Designing a minibinder against the response regulator ARR3

This site on the plant two-component response regulator ARR3 poses a mixed chemical problem. A helix presents small and medium hydrophobic side chains beside a histidine and positively charged arginines, while a neighbouring stretch adds two proline rings. A binder has to cover the nonpolar surface while accommodating the polar groups next to it.

Target sequence: MCCSRLLSSASMSAAGEELPETHVLAVDDSSVDRALVAHLLRRSKYRVTTVDSGRKALELLGVMLQERNVSMIITDFWMPEMTGFELLKEIKGSTELKEIPVVIMSSENVPNRISRCLEEGAEDFLIKPLQPSDVSRLCNRLFR

Starting binder, 86 residues: NSAADIALAVRKFARLIDRHPELLEGNEEFVEEFLDALYSKSFDEDFGNLIEAVERAMKKYGVSEEIVKEALELLKEVRKEVKAEQ

A model of the two together, with the target as the first chain:
Amino acid sequence: MCCSRLLSSASMSAAGEELPETHVLAVDDSSVDRALVAHLLRRSKYRVTTVDSGRKALELLGVMLQERNVSMIITDFWMPEMTGFELLKEIKGSTELKEIPVVIMSSENVPNRISRCLEEGAEDFLIKPLQPSDVSRLCNRLFR
Amino acid sequence: NSAADIALAVRKFARLIDRHPELLEGNEEFVEEFLDALYSKSFDEDFGNLIEAVERAMKKYGVSEEIVKEALELLKEVRKEVKAEQ
């Protein structure tokens, strides 16, 4: 039995408080856009893991259930092989994952697409490029 | 910052990465410092400090002087365009 697991599953602050770490999984096949969204989230002091496909996101989610759960998934809509919409459906169809909030990003403001994402359980749909206010509004709603 | 300022910052970042795609593979810390500079709220008040921060990142992370010069020119372009909006 590993003693470190008994002592801490979360970081300790300088004041001695046990602080849960909010962890965001960001999914985007564009290296530029992936760097931008990760930057905005890290400025807000969240732990960010990035992947470049929906399949890698699902693989990583399976591993992360053994440690600290992901608090939010944010994914681009258009990606090769598996779109963000298909990823959303996989997550919301899983008994293990369905409670994780999923946010869709897109450079296109298409009302029918937005409505369909929300109907399938997306927490939000954001238009790229993301603004710092988008991130703070979303995180205040979800994590406060 | 306005939506127009953010769109401007994104375009300058994309242009830097288009010319130097290797930055995202081996110079992530420099990229983070550059993005911090692009998203700064106080371009006019802090511009000298922003220039110094980018130059320090060059030395710390081993980014070539040519890339740093391009990054600094992009920051100057952002400052000029932000001031023109006011």

All structures and binding outcomes described here are computed predictions, not measurements.

At the start, the binder's first helix lays Ile6, Val10, Phe13 and Ile17 across a target surface running from Pro132 and Pro129 to Leu36, Ala35 and Val32. Leu24, on the second helix, meets target Ser31. The third helix brings Glu32, Leu35, Asp36 and Tyr39 around target His39. Each step changes binder residues in the parent sequence, meaning the best design so far.

Step 1. I6L/S40T alters Ile6, which rests on target Pro129 and Pro132, and Ser40, which has no stable target contact. The variant scores far below the parent sequence. Leu6 only grazes target Gln131, and Thr40 target Arg43. Binder Ala7 and Tyr39 pick up the prolines, but Phe13 loses target Ala35 and Leu36. This rearranged packing may explain the loss, though neither change is isolated.

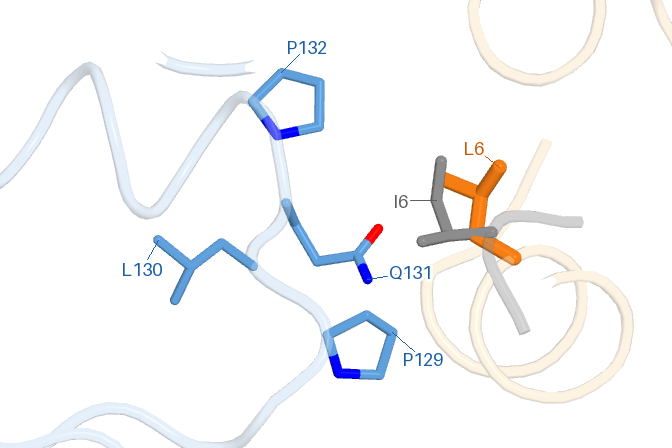
I6L beside target Pro129, Leu130, Gln131 and Pro132, with the old side chain gray, the new one orange and target residues blue. Only one of the repeated predictions is pictured each time, with dashes for its possible hydrogen bonds; the text follows the consensus of the predictions, so the two can differ.

Step 2. L24Y/E32D replaces the leucine against target Ser31 and shortens the glutamate that hydrogen-bonds to target His39 and pairs with Arg42. Predicted binding is much weaker. No reliable bound arrangement emerges, so contacts cannot explain the result; one possibility is that tyrosine is too bulky for its spot.

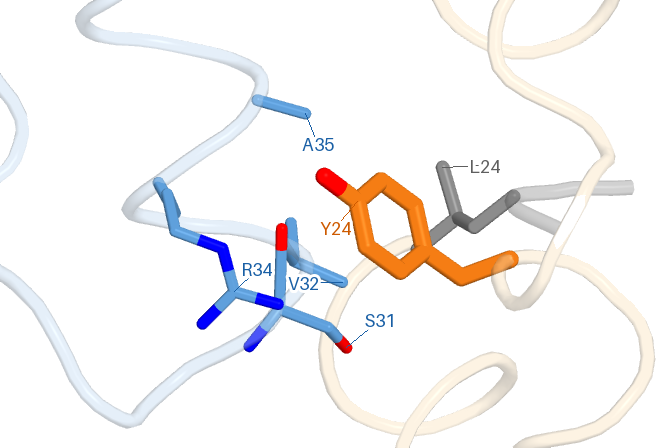
L24Y with target Ser31, Val32, Arg34 and Ala35.

Step 3. I17L/L24Y changes the residues touching target Val32 and Ser31, respectively. The design ranks far lower, and its placement on the target is uncertain. Suspicion falls on the tyrosine it shares with step 2.

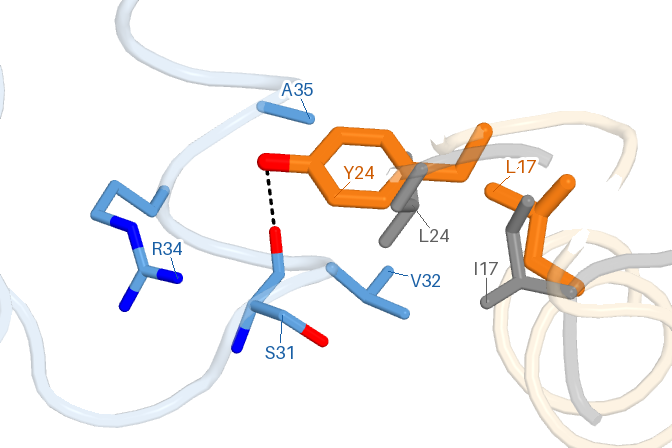
I17L and L24Y near target Ser31, Val32, Arg34 and Ala35.

Step 4. A3S/I6V adds a hydroxyl to Ala3, which brushes target Gln131, and trims the isoleucine lying on the target prolines. Predicted affinity decreases sharply, and the binder has no well-defined position. Valine, one carbon smaller, may not reach the rings.

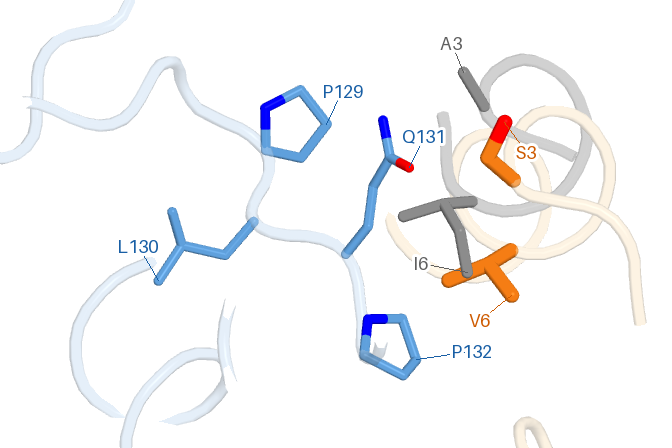
A3S/I6V overlaid on the parent's pose, by target Pro129, Leu130, Gln131 and Pro132.

Step 5. L35S/Y39F acts on two residues that lean on target His39, with Tyr39 also touching target Leu40. The pair is predicted to diminish binding greatly. No dependable complex forms in the prediction. Losing leucine's nonpolar bulk, tyrosine's hydroxyl or both could be responsible.

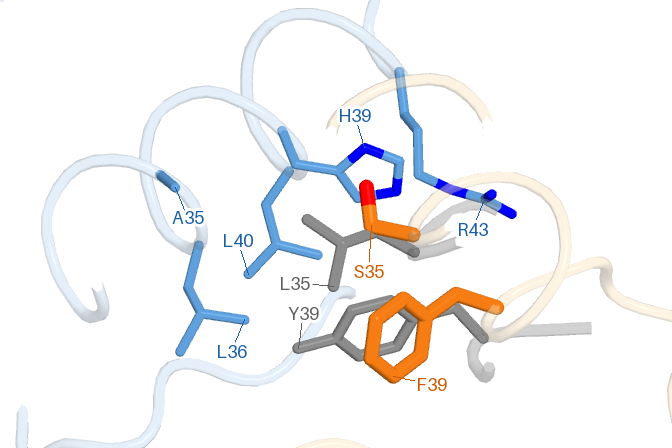
L35S/Y39F superimposed on the parent's pose, with target Leu36, His39, Leu40 and Arg43.

Step 6. E32K/D36L removes the acids that hydrogen-bond to target His39 and form salt bridges with target Arg42 and Arg43. This variant scores far below the parent sequence and cannot be placed with confidence. A positive lysine and a neutral leucine are probably poor partners for a basic patch.

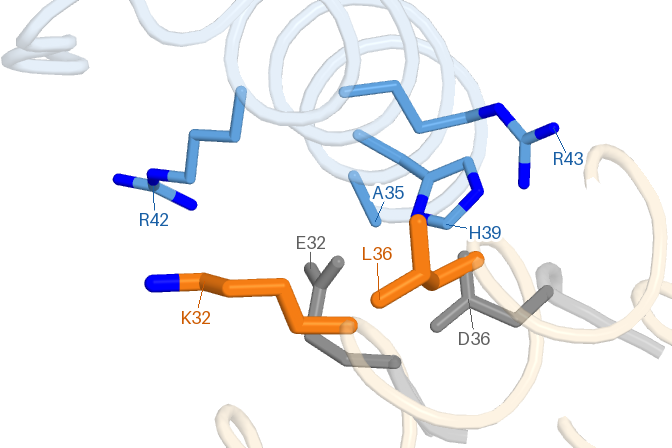
E32K/D36L laid onto the parent's pose, facing target His39, Arg42 and Arg43.

Step 7. F13R/L24N puts polar side chains in place of Phe13, which covers target Val32, Ala35 and Leu36, and Leu24, which meets target Ser31. Predicted binding is far weaker, with no settled docking geometry. The likely cost is stripping water from polar groups against a mostly nonpolar surface that offers little in return.

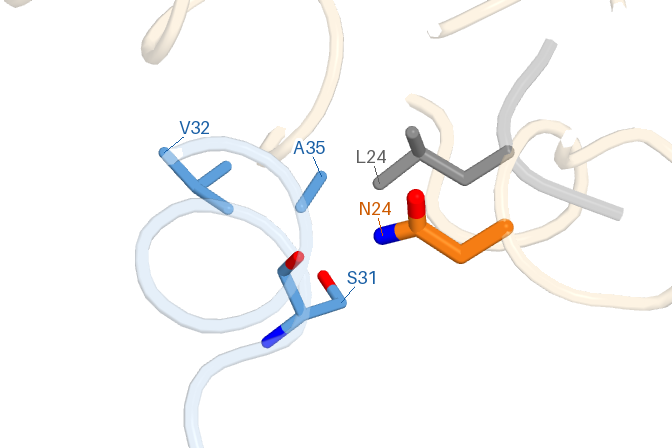
L24N next to target Ser31, Val32 and Ala35.

Step 8. A14M/L35H enlarges an alanine that skims target Val32 and replaces the leucine against target His39. It ranks much lower, and the binding mode is unresolved. Like serine in step 5, histidine may be too polar for binder position 35, although crowding by methionine is also possible.

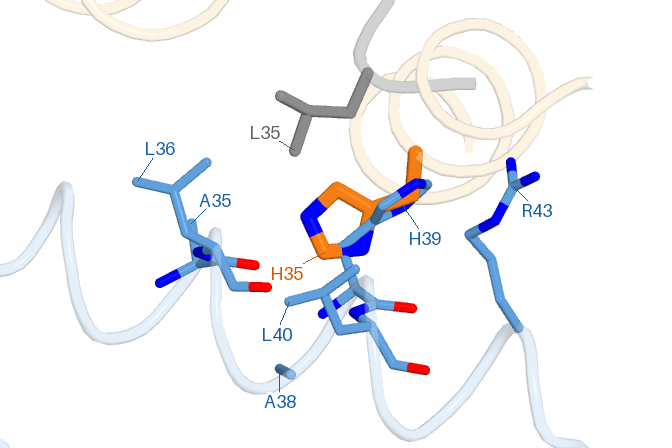
L35H overlaid on the parent's pose, among target Ala35, Leu36, His39 and Leu40.

Step 9. I17L/E32D reshapes the side chain on target Val32 and shortens the acid linked to target His39 and Arg42. Predicted affinity increases, and this becomes the parent sequence. Leu17 keeps the Val32 contact, while binder Asp32 gives up the salt bridge but both hydrogen-bonds to and rests against target His39. The binder shifts: its Arg11 reaches target Pro129, Leu24 gains target Val32, and Tyr39 gains target Pro132. Meanwhile Ile6 leaves that proline, and Phe13 leaves target Val32 and Ala35. The new seating may underlie the gain, but neither change can take sole credit. Both appeared earlier with L24Y, which further implicates the tyrosine in those losses.

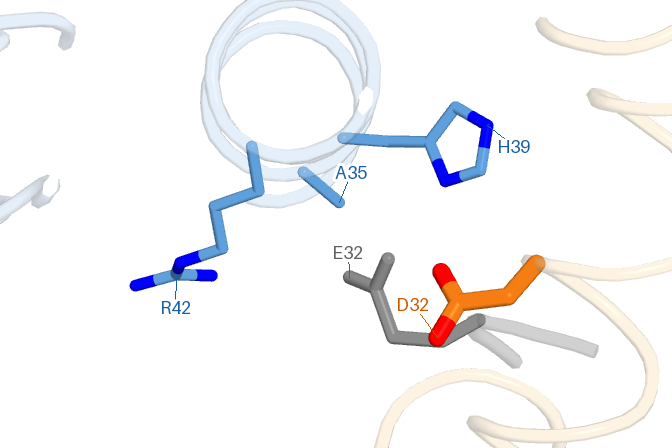
E32D with target Ala35, His39 and Arg42.

Step 10. I6L/E52K changes Ile6, now against target Gln131, and Glu52, a fourth-helix residue without lasting target contact. The variant scores above the parent sequence and replaces it. Leu6 settles on target Pro132, while Lys52 stays off the interface. Leucine against a proline ring is a plausible source of the gain, though the charge reversal may contribute. I6L was also part of the large loss in step 1, so its value may depend on the shifted pose or on the accompanying change.

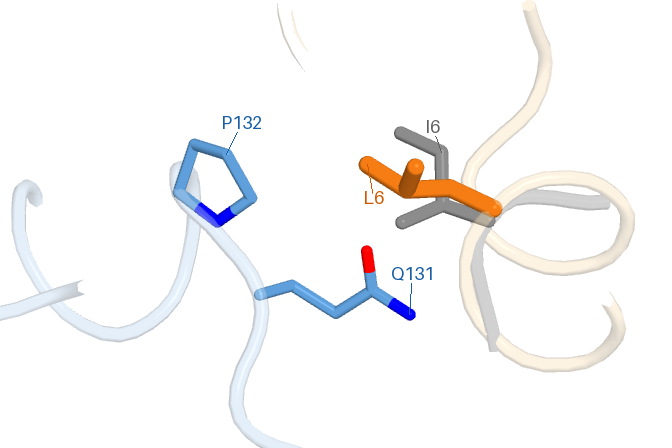
I6L alongside target Gln131 and Pro132.

Step 11. L24Y/S42Y introduces tyrosines at Leu24, now nestled against target Ser31, Val32 and Ala35, and at Ser42, a loop residue with no regular target partner. Predicted affinity decreases steeply, and no convincing pose remains. Even after the shift, position 24 seems to lack room for the ring.

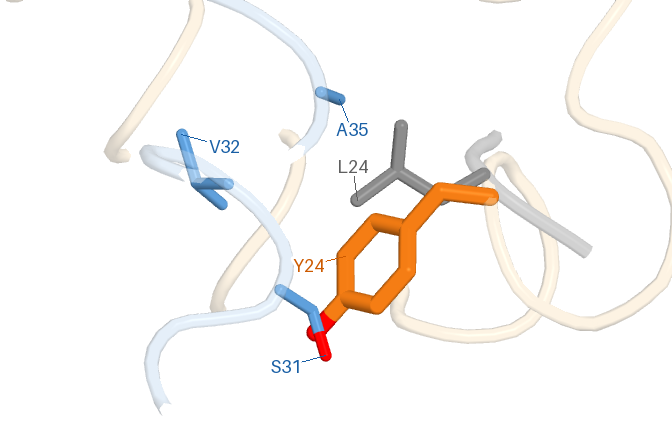
L24Y beside target Ser31, Val32 and Ala35.

Step 12. L24V/D36E shortens that same leucine and lengthens the aspartate that bonds to target His39 and Arg43. The result ranks far lower. Val24 retains only target Ser31, Glu36 keeps the Arg43 salt bridge but loses the His39 hydrogen bond, and binder Leu6 slips off target Pro132. Both changes preserve chemical character, which suggests that side-chain length matters at one or both positions.

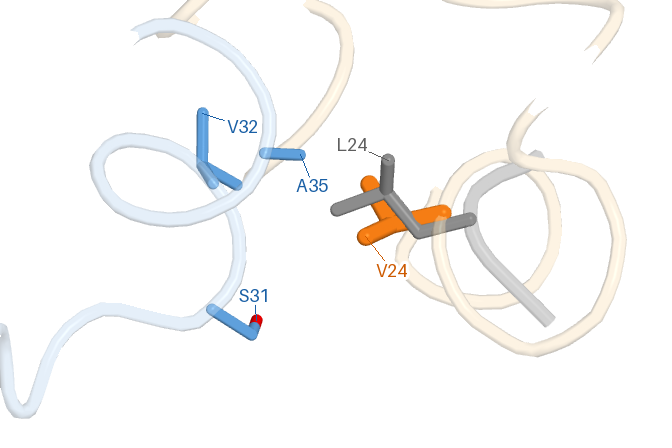
L24V with target Ser31, Val32 and Ala35.

Step 13. L6V/R11E changes the residues lying on target Pro132 and Pro129, respectively. Predicted binding is weaker, though the drop is smaller than in step 12. Val6 has no consistent target contact, and Glu11 only grazes Pro129. Both replacements appear too short to cover the rings.

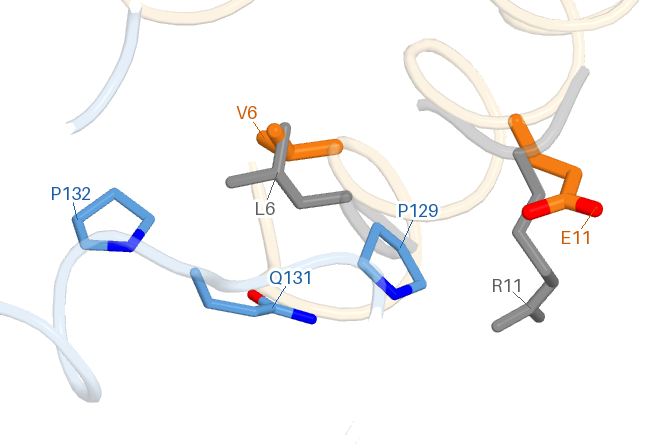
L6V and R11E near target Pro129, Gln131 and Pro132.

Step 14. L24Y/A84E replaces the leucine on target Ser31, Val32 and Ala35, along with a fifth-helix alanine outside the interface. The design scores far below the parent sequence and has no trustworthy placement. Tyr24 has now fared badly with four different companions, making it the probable cause.

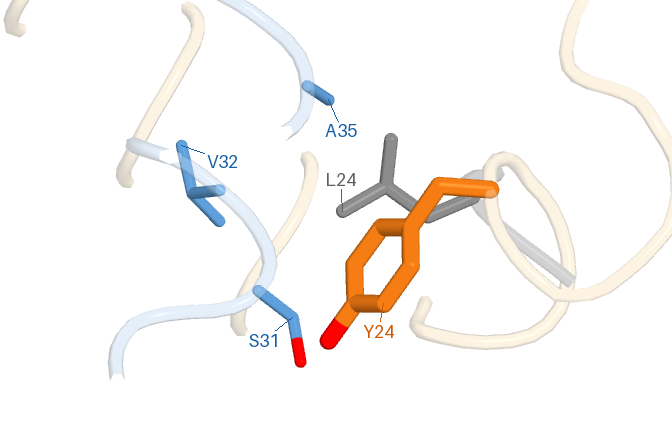
L24Y and target residues Ser31, Val32 and Ala35.

Step 15. K12F/V54L alters two residues that make no sustained contact with the target. The combination is predicted to diminish binding severely. Neither new side chain engages the target, yet the interface moves. Binder Phe13 regains target Val32 and Ala35, Leu6 trades target Pro132 for Gln131, Arg11 loses target Pro129, and Leu24 loses target Val32. Altered packing within the binder may be undoing the seating reached in steps 9 and 10, but the contacts do not show how.

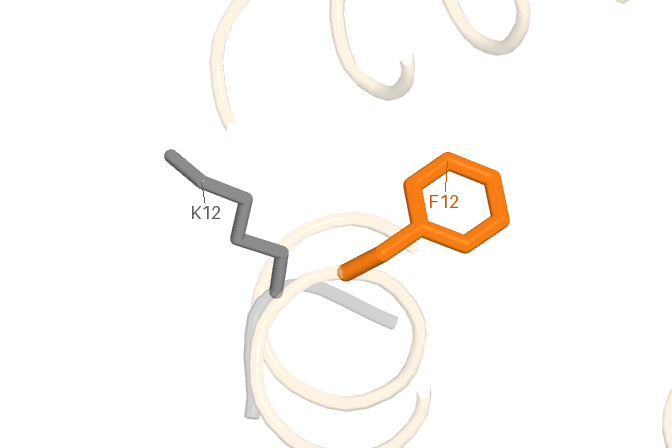
K12F, with the parent binder laid onto the new pose and no target residue close enough to draw.

Step 16. V10Q/L35E replaces Val10, which touches target Leu36 and Pro129, and Leu35, which touches target Leu36 and His39. Predicted binding is much weaker, and the complex is poorly defined. Burying an amide and a carboxylate beside the target's leucine is probably unfavorable.

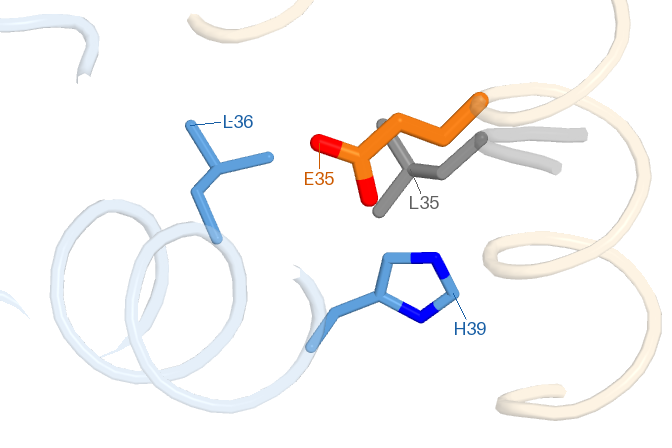
L35E superimposed on the parent's pose, by target Leu36 and His39.

The best design overall is the one from step 10. It carries I6L/I17L/E32D/E52K, ranks far higher than the starting binder, and has a confidently predicted interface.

Final sequence: NSAADLALAVRKFARLLDRHPELLEGNEEFVDEFLDALYSKSFDEDFGNLIKAVERAMKKYGVSEEIVKEALELLKEVRKEVKAEQ

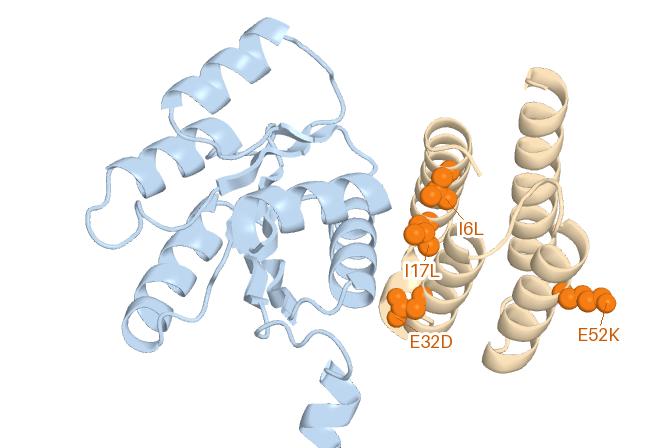
The final complex, with the target pale blue, the binder pale orange and the side chains that differ from the start as orange spheres.

The predictions favor a binder that covers this target's nonpolar surface with aliphatic side chains of well-matched length. Binder Leu24 fits against target Ser31, Val32 and Ala35, with Leu17 also on Val32, while binder Val10 and Leu35 share target Leu36. The target's prolines appear to need side chains with enough reach: binder Leu6 and Tyr39 on Pro132, and Val10 and Arg11 on Pro129. Nearby, the backbone of binder Ala3 hydrogen-bonds to target Gln131.

At the basic patch, the predictions favor short acids. Binder Asp32 and Asp36 both hydrogen-bond to target His39, Asp36 pairs with target Arg43, and binder Tyr39 lies across target His39, Leu40 and Arg43.

Because every change was tested in a pair, what to avoid is an inference. The predictions count most consistently against tyrosine at binder position 24. They also disfavor variants with valine at 6 or 24, polar replacements at 10, 13, 24 or 35, loss of the two acids, or added hydrophobic bulk at 12 and 54, even though those last two positions lie outside the interface.